The surface covered here belongs to the co-chaperonin GroES from Bacteria, the ring that caps the GroEL folding chamber. It mixes two characters: strands carrying a greasy strip of valine, leucine and alanine, and around that strip a scatter of lysines and glutamates, with loops at the edges. A binder has to cover the grease and answer the charges.

The binder is a nanobody of 120 residues. Nothing described here has been made or tested in a laboratory: the structures and the effects on binding are all computed predictions.

Target sequence: MSKRTFKPLSNRVIVKPKEEEKITASGIVLPGSSNEKPTLGEVVAVGPGKANDAGDVIKLSVNVGDVVLHSKYGGTEVEVDGETLVILSEDDVLAVQQS

Starting nanobody sequence: EVQLVESGGGLVQPGGSLRLSCTTSTSLLSIDILGWYRQAPGKQRELVASINSKGVLNYADSMKGRFTISRDNARNTVFLEMNNLTTEDTAVYYCNAFINNPLGELEIYWGQGTQVTVSS

Predicted starting complex, target first:
Amino acid sequence: MSKRTFKPLSNRVIVKPKEEEKITASGIVLPGSSNEKPTLGEVVAVGPGKANDAGDVIKLSVNVGDVVLHSKYGGTEVEVDGETLVILSEDDVLAVQQS
Amino acid sequence: EVQLVESGGGLVQPGGSLRLSCTTSTSLLSIDILGWYRQAPGKQRELVASINSKGVLNYADSMKGRFTISRDNARNTVFLEMNNLTTEDTAVYYCNAFINNPLGELEIYWGQGTQVTVSS
């Protein structure tokens, strides 16, 4: 069918939400309200990186196919062809799931 | 342009099983995420299961233990094995693919869907 494409800029990533693997082990929620619970996302696209003060492009530490823990409200949700995706900056990515 | 063709839908009794197939027009190795979604009458399309190029699985909670996604790279086919079906599983099931193209753009493709009806 029809397609729409997006290319993340700078140090941004696009993730697909992963609804079933939420972090609930301790039950402790950090201050700042319910909007601070992190969620999991599957990385579907990675930007080219951000230049430092020396002009070197610093690539992101995540790759397409990684599962990341990210801030729930740190990104921008976008609907693409009936899919909900989240555009994050690298700063919104808290951890990469190792297994 | 990538084409996705679903098959294997049909009428099945409650408690029954069904296996869906989705054949792609390109190598599965070039696809970053393959997935199955479904849409029941009057409901939003929802994820059923997906598998990425690293083998990471993603199942909706209500499907865990009953549905299994798998793939056959040699045949460019992704499967959805559905067990212990109930009337709540009645829906159109869609195959889906996410591809990063050489320009760094994310492309999303959908199949036409295959109807699954669970009824006695």

Numbers simply count along each chain, so they don't follow an antibody numbering scheme. In the starting model, the binder's third loop (CDR3) runs beside a target strand, where Leu106 pairs backbone to backbone with the target's Phe6. Phe98, also in CDR3, covers Lys16, Val44, Glu83 and Leu85. The second loop (CDR2) reaches Glu42, Lys18 and Asp66. This is the first current lead.

## Lysines at 104 and 108

Could G104K plus I108K cost the binder some of its grip on the target? Both sit in CDR3. Gly104 only grazes Phe6, Lys7 and Pro8 of the target, while Ile108 rests against Val80.

Result: Yes, the predicted grip loosens, and by a large margin. The current lead stays. The model finds no reliable placement for this design, so there are no new contacts to read. One likely factor is that lysine at 108 puts a charge where a greasy side chain met a valine.

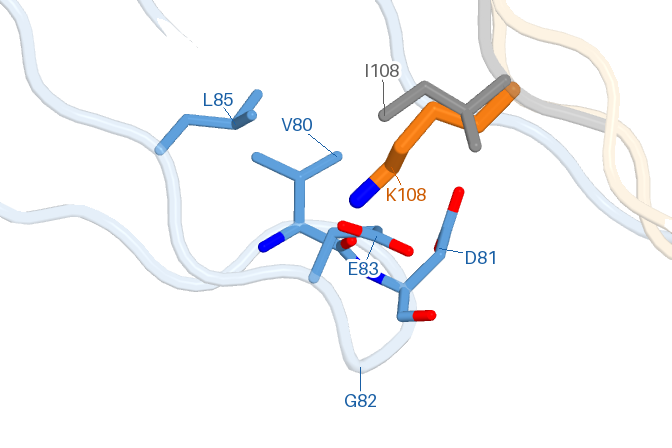
Close-up of I108K laid onto the earlier design's pose, near target residues Val80, Asp81, Gly82, Glu83 and Leu85 (old side chain gray, new one orange, target residues blue). These views use one predicted model apiece and draw its polar contacts as dashes; the text follows the consensus of the predictions, so the two can differ.

## Positions 58 and 103

Should I expect N58D with L103R to boost binding? Asn58, in CDR2, lies against the target's Lys18. Leu103, in CDR3, holds Lys7 through its backbone alone.

Result: Yes, a boost is predicted, and both mutations carry forward in a new current lead. Asp58 touches Lys18 and Glu19, and its side chain hydrogen-bonds to the backbone of Glu19 and Glu20, though it also sits near Glu20's like charge. Arg103 keeps the same backbone bond to Lys7. A negative charge beside Lys18 probably helps, but the two mutations came together, so neither can claim the gain.

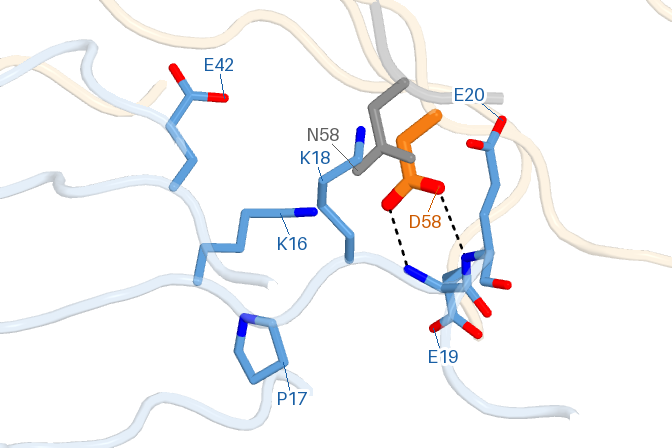
Close-up of N58D with target residues Lys16, Pro17, Lys18, Glu19, Glu20 and Glu42.

## Positions 98 and 108

Is F98K with I108T a gain-of-affinity change? Phe98 covers Lys16, Val44, Glu83 and Leu85. In the current lead, Ile108 pairs backbone to backbone with the target's Arg4 and lies against Arg4 and Phe6.

Result: No, it is predicted to reduce affinity, and severely. The current lead stays. No dependable pose emerges. Both mutations swap a greasy side chain for a polar one, which plausibly weakens the cover over the target's own greasy residues; their shares can't be separated.

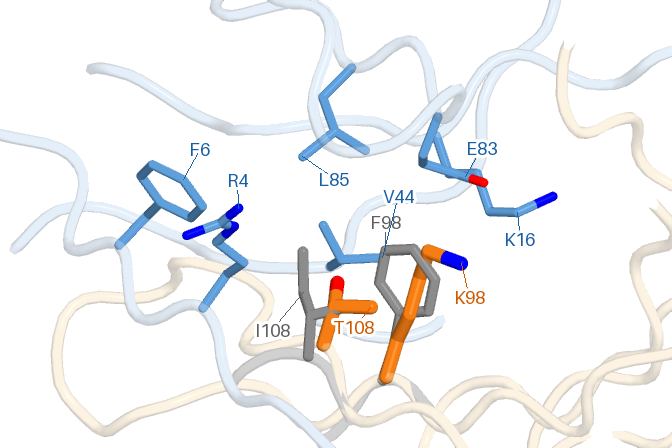
Close-up of F98K and I108T laid onto the earlier design's pose, with target residues Arg4, Phe6, Lys16, Val44, Glu83 and Leu85.

## Positions 57 and 98

Hypothetically, would L57H and F98V make this binder worse at binding the target or better? Leu57, in CDR2, bonds to Lys18 through its backbone. Phe98 still spans Lys16, Val44, Glu83 and Leu85.

Result: Worse, by a wide predicted margin, so the current lead stays. Again the model offers no trustworthy placement. Valine is greasy but much smaller than phenylalanine and has no ring, so it may leave part of that patch uncovered. L57H could also contribute.

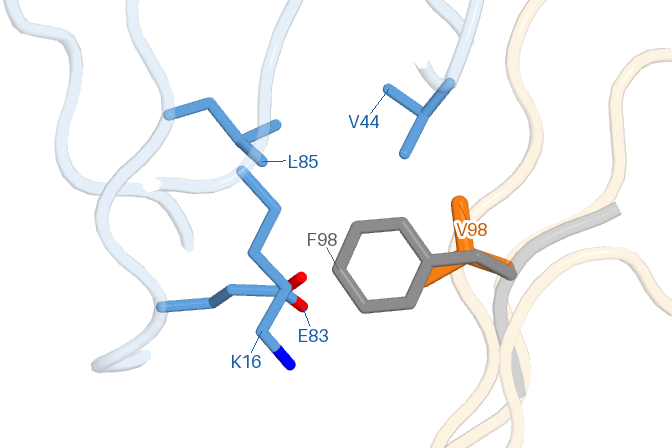
Close-up of F98V with target residues Lys16, Val44, Glu83 and Leu85.

## Two phenylalanines in CDR2

Does the V56F, D58F variant enhance binding of the binder to the target? Val56 makes only slight contact with Lys18. Asp58 touches Lys18 and Glu19 and bonds to the backbone of Glu19 and Glu20.

Result: No, it is expected to reduce binding, a plain step down, and the current lead stays. Phe56 does gain contact with the target's Val67, Gln97 and Ser99, but Phe58 keeps only Lys18. The likely cost is the loss of Asp58's charge and hydrogen bonds, which phenylalanine can't replace.

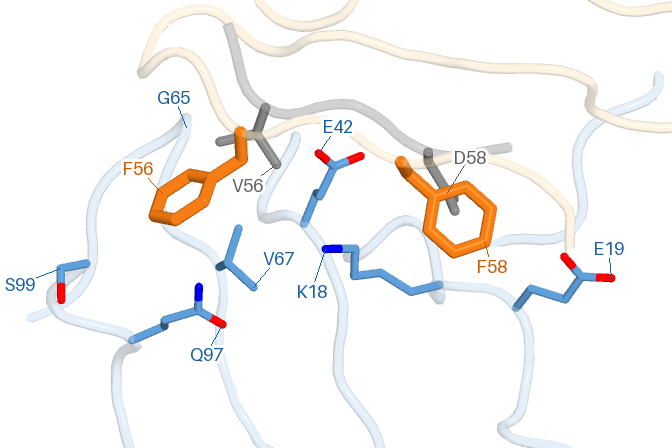
Close-up of V56F and D58F with target residues Lys18, Glu19, Glu42, Gly65, Val67, Gln97 and Ser99.

## Positions 54 and 56

quick q: does K54R with V56T make the binder bind the target better? Lys54, in CDR2, forms a salt bridge with the target's Asp66. Its neighbor Val56 has little more than a light touch on Lys18.

Result: No, predicted binding stays about the same, and the current lead stays. Arg54 keeps the salt bridge and also rests on Gly65, while Thr56 lightly meets Lys18 and Val67. Arginine carries the same positive charge as lysine, which probably explains the small effect.

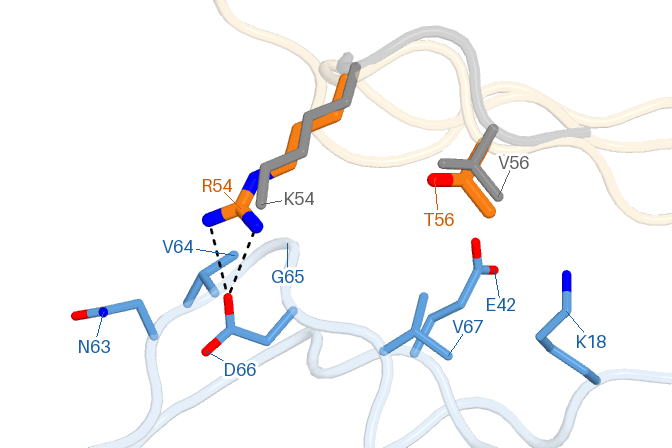
Close-up of K54R and V56T with target residues Lys18, Glu42, Asn63, Val64, Gly65, Asp66 and Val67.

## Lysines at 33 and 58

Could I33K and D58K cost the binder some of its grip on the target? Ile33, in the first loop (CDR1), lies over Lys16, Glu42 and Val44. Asp58 holds its place by Lys18 and the backbone of Glu19 and Glu20.

Result: Yes, the modelled grip loosens greatly, and the current lead stays. There is no reliable pose to inspect. At 58, a positive charge replaces a negative one beside Lys18, which probably hurts. What Lys33 does can't be told from this pair.

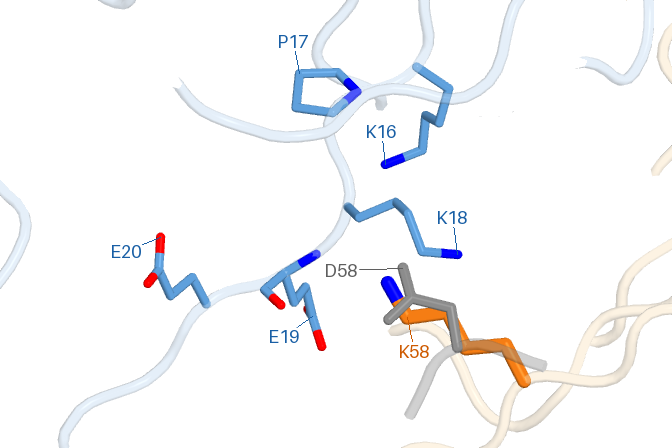
Close-up of D58K with target residues Lys16, Pro17, Lys18, Glu19 and Glu20.

## Position 105

Should I expect E105Q to boost binding? Glu105, in CDR3, rests on the target's Thr5 and Lys7.

Result: No, expect no real change by the prediction. The current lead stays. Gln105 touches Thr5, Phe6 and Lys7 only lightly. The two side chains are close in size, and Glu105 had no salt bridge to lose, so the missing charge probably matters little.

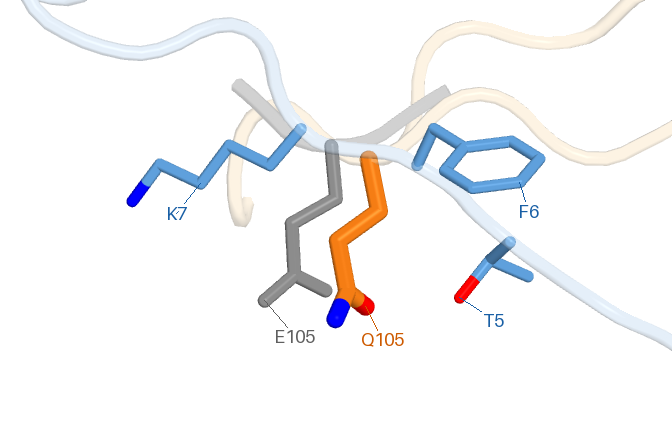
Close-up of E105Q with target residues Thr5, Phe6 and Lys7.

## Arginines at 52 and 54

Is N52R with K54R a gain-of-affinity change? Asn52, in CDR2, hydrogen-bonds to the target's Glu42. Lys54 has its salt bridge with Asp66.

Result: No, it sharply reduces predicted affinity, and the current lead stays. Arg52 does form a salt bridge with Glu42, but it also crowds Lys18, another positive charge. Arg54 loses any steady hold on the target. Repulsion between Arg52 and Lys18 may be part of the cost, though the mutations were not separated.

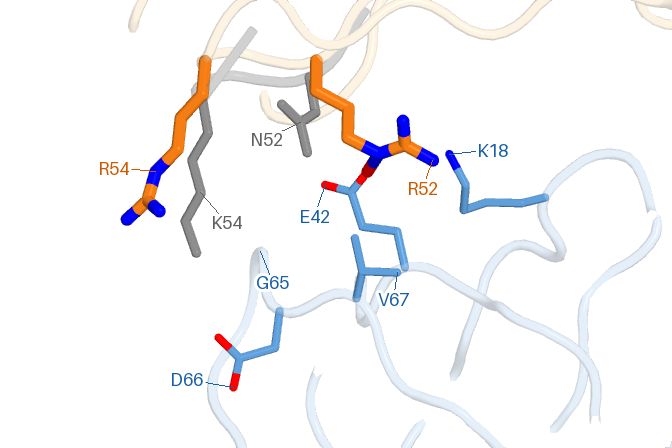
Close-up of N52R and K54R with target residues Lys18, Glu42, Gly65, Asp66 and Val67.

## Tyrosine at 106

Hypothetically, would L106Y make this binder worse at binding the target or better? Leu106, in CDR3, covers Phe6 and Val44 and pairs backbone to backbone with Phe6.

Result: Worse, by a large predicted margin, so the current lead stays. Tyr106 reaches more of the target, touching Phe6, Ile14, Val44, Ala45 and Leu85, yet the backbone pairing with Phe6 is gone. Tyrosine's polar hydroxyl is probably a poor fit among so many greasy neighbors.

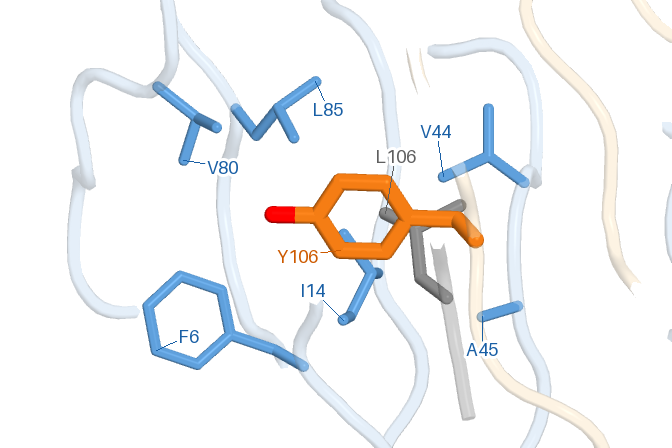
Close-up of L106Y with target residues Phe6, Ile14, Val44, Ala45, Val80 and Leu85.

## Phenylalanine at 106

Does the L106F variant enhance binding of the binder to the target? The starting point is the same Leu106, over Phe6 and Val44 with its backbone pairing.

Result: No, binding is predicted to be essentially unaltered, and the current lead stays. Phe106 touches the same five target residues as tyrosine did, but keeps the pairing with Phe6. Elsewhere, Asn52 gives up Glu42 for the backbone of Gly65. A ring without a hydroxyl seems to suit this greasy patch about as well as leucine.

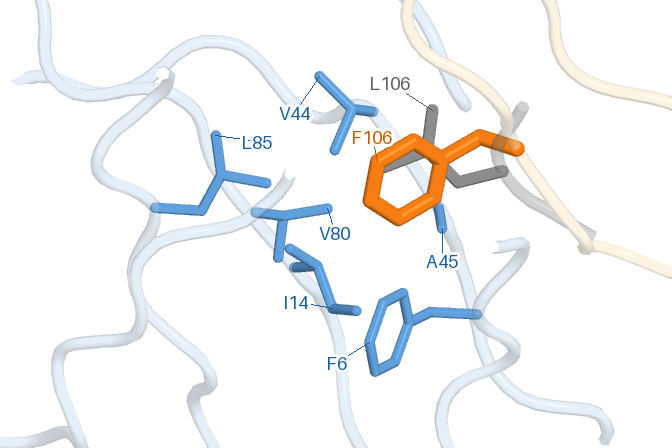
Close-up of L106F with target residues Phe6, Ile14, Val44, Ala45, Val80 and Leu85.

## Positions 58 and 107

quick q: does D58N with E107G make the binder bind the target better? Asp58 sits by Lys18 and bonds to the backbone of Glu19 and Glu20. Glu107, in CDR3, forms a salt bridge with the target's Lys3.

Result: No, it is predicted to bind far worse, and the current lead stays. The model gives no pose worth reading. Each mutation removes a negative charge that faces a target lysine, a plausible shared cause, but the pair doesn't show which loss weighs more.

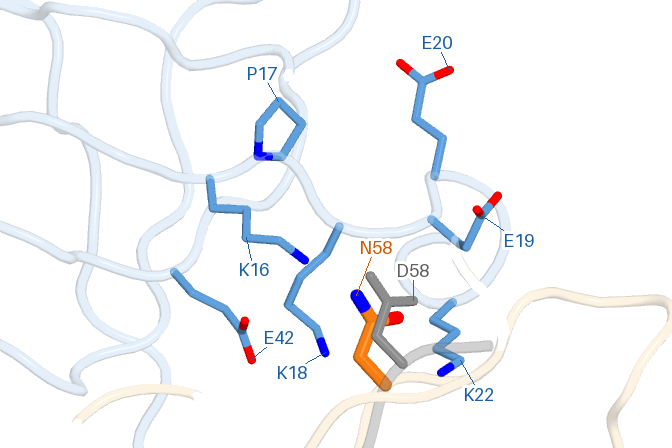
Close-up of D58N with target residues Lys16, Pro17, Lys18, Glu19, Glu20, Lys22 and Glu42.

## Histidine at 98

Could F98H cost the binder some of its grip on the target? Phe98 covers Lys16, Val44, Glu83 and Leu85.

Result: No, the grip is predicted to tighten, and F98H joins the new current lead. His98 stays against Val44 and Glu83 and adds a hydrogen bond to Glu83. Around it, Ser50 now bonds to Lys16, Asp58 forms a salt bridge with Lys16, and Glu1 forms one with Lys3. Histidine probably works because it keeps an aromatic ring while offering polarity to Glu83.

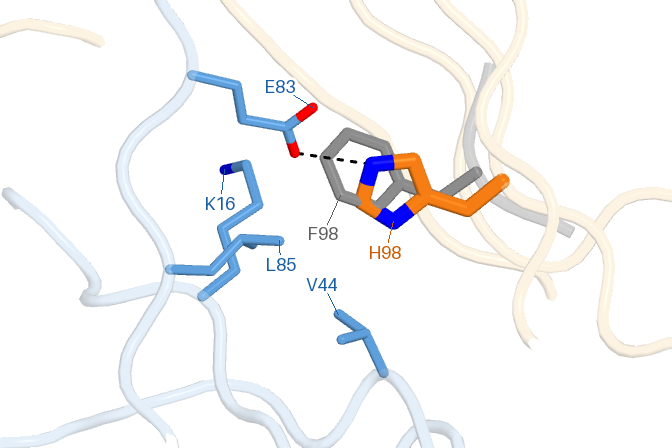
Close-up of F98H with target residues Lys16, Val44, Glu83 and Leu85.

## Positions 50 and 106

Should I expect S50T with L106W to boost binding? Ser50, in CDR2, hydrogen-bonds to Lys16. Leu106 now rests on Ala45 and still pairs with Phe6's backbone.

Result: No, expect a decline, a steep one by the prediction. The current lead stays. No confident placement is found. Tryptophan's bulk may be more than the space at 106 allows, but S50T came with it and could share the blame.

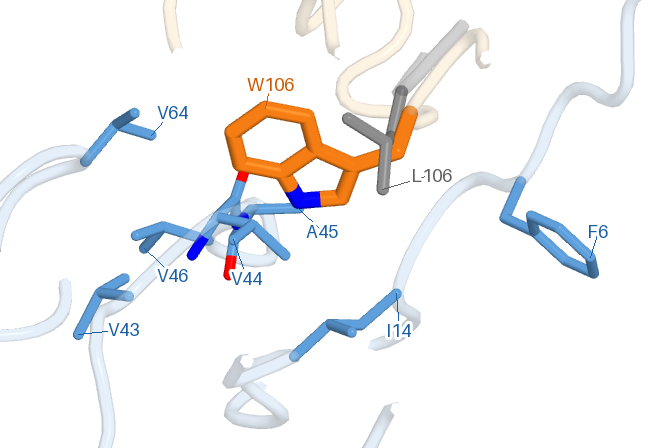
Close-up of L106W laid onto the earlier design's pose, with target residues Phe6, Ile14, Val43, Val44, Ala45, Val46 and Val64.

## Leucine at 56

Is V56L a gain-of-affinity substitution? Val56 lies against the target's Val67 in the current lead.

Result: No, predicted affinity is about unchanged, and the current lead stays. Leu56 spreads into light touches on Lys18, Glu42 and Val67. One modest greasy side chain replaces another, which likely explains the small effect.

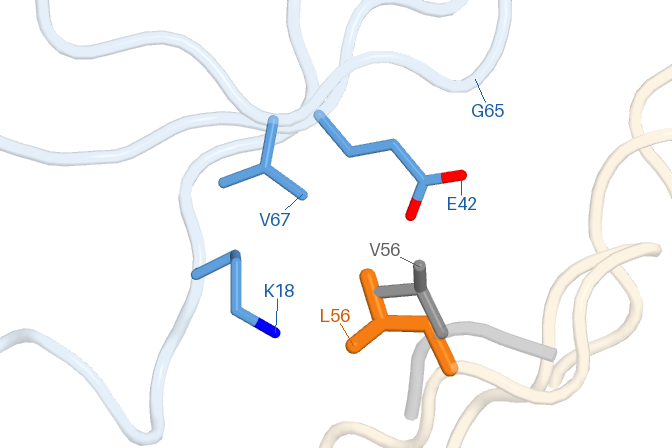
Close-up of V56L with target residues Lys18, Glu42, Gly65 and Val67.

## Lysine at 58

Hypothetically, would D58K alone make this binder worse at binding the target or better? Asp58 now has a salt bridge with Lys16, besides its contacts with Lys18, Glu19 and the backbone of Glu19 and Glu20.

Result: Worse, and by a large predicted margin, so the current lead stays. Lys58 keeps just one hydrogen bond, to the backbone of Pro17, and Ser50's bond to Lys16 disappears too. Here the mutation stands alone, so the loss is its own. A positive charge close to Lys16 and Lys18 is the likely problem.

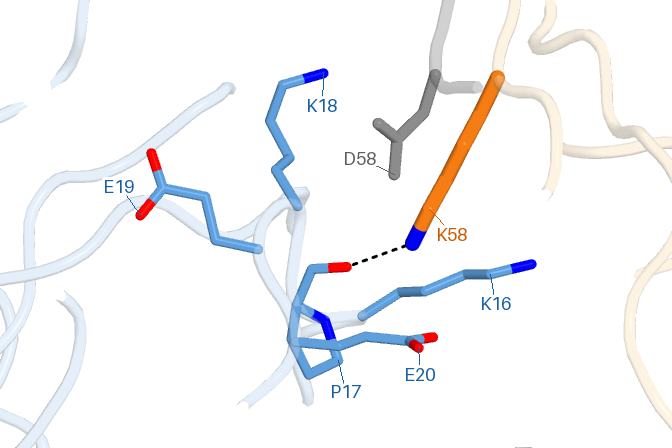
Close-up of D58K with target residues Lys16, Pro17, Lys18, Glu19 and Glu20.

## Positions 33 and 100

Does the I33R, N100Y variant enhance binding of the binder to the target? Ile33 lies over Glu42 and Val44. Asn100, in CDR3, uses its side chain to bond to the backbone of Val44.

Result: Yes, it is predicted to enhance binding, and both mutations enter the lead. Arg33 forms salt bridges with Glu42 and Glu83, despite Lys16's like charge nearby. Tyr100 covers Ala45, Val46 and Val64 and bonds to the backbone of Val46. Paired charges and a larger aromatic surface both look helpful, but the gain belongs to the pair.

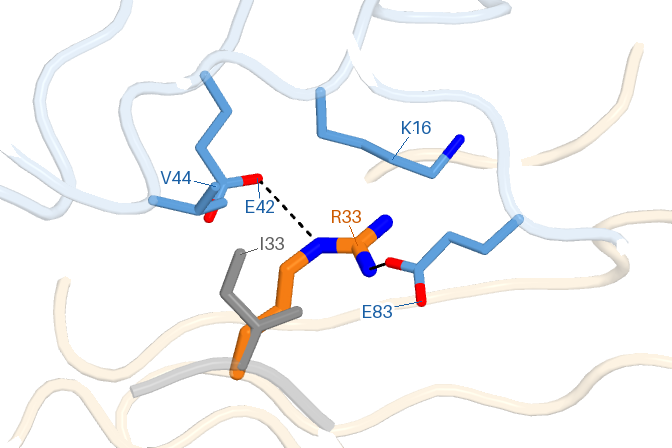
Close-up of I33R with target residues Lys16, Glu42, Val44 and Glu83.

## The best design

The last lead is the overall best. It carries I33R, N58D, F98H, N100Y and L103R, and is predicted to bind far better than the starting nanobody.

Final nanobody sequence: EVQLVESGGGLVQPGGSLRLSCTTSTSLLSIDRLGWYRQAPGKQRELVASINSKGVLDYADSMKGRFTISRDNARNTVFLEMNNLTTEDTAVYYCNAHIYNPRGELEIYWGQGTQVTVSS

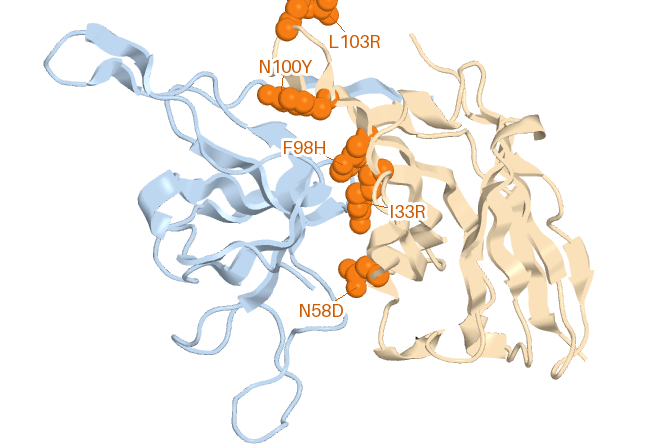
The whole final complex, with the target pale blue, the binder pale orange, and the side chains that differ from the start shown as orange spheres.

## What this target wants from a binder

The predictions favor a negative side chain at 58, facing Lys18. Lysine there fails on its own, while asparagine and phenylalanine did poorly only alongside other mutations. At 98 they favor an aromatic ring that can also bond to Glu83: histidine beats phenylalanine, and valine and lysine sit in pairs that fare badly.

At 106, leucine or phenylalanine suits the greasy patch. Tyrosine doesn't, and tryptophan is doubtful. Arginine at 33, between Glu42 and Glu83, and tyrosine at 100, over Ala45, Val46 and Val64, look promising as a pair.

Keep a positive charge at 54 for Asp66, but be wary of adding arginine at 52 with it. Keeping Ile108 and Glu107 is the cautious choice, since their replacements were tested only in losing pairs. Positions 56 and 105 look forgiving. Above all, avoid placing new positive charge beside Lys16 and Lys18 unless, as with Arg33, nearby glutamates can answer it.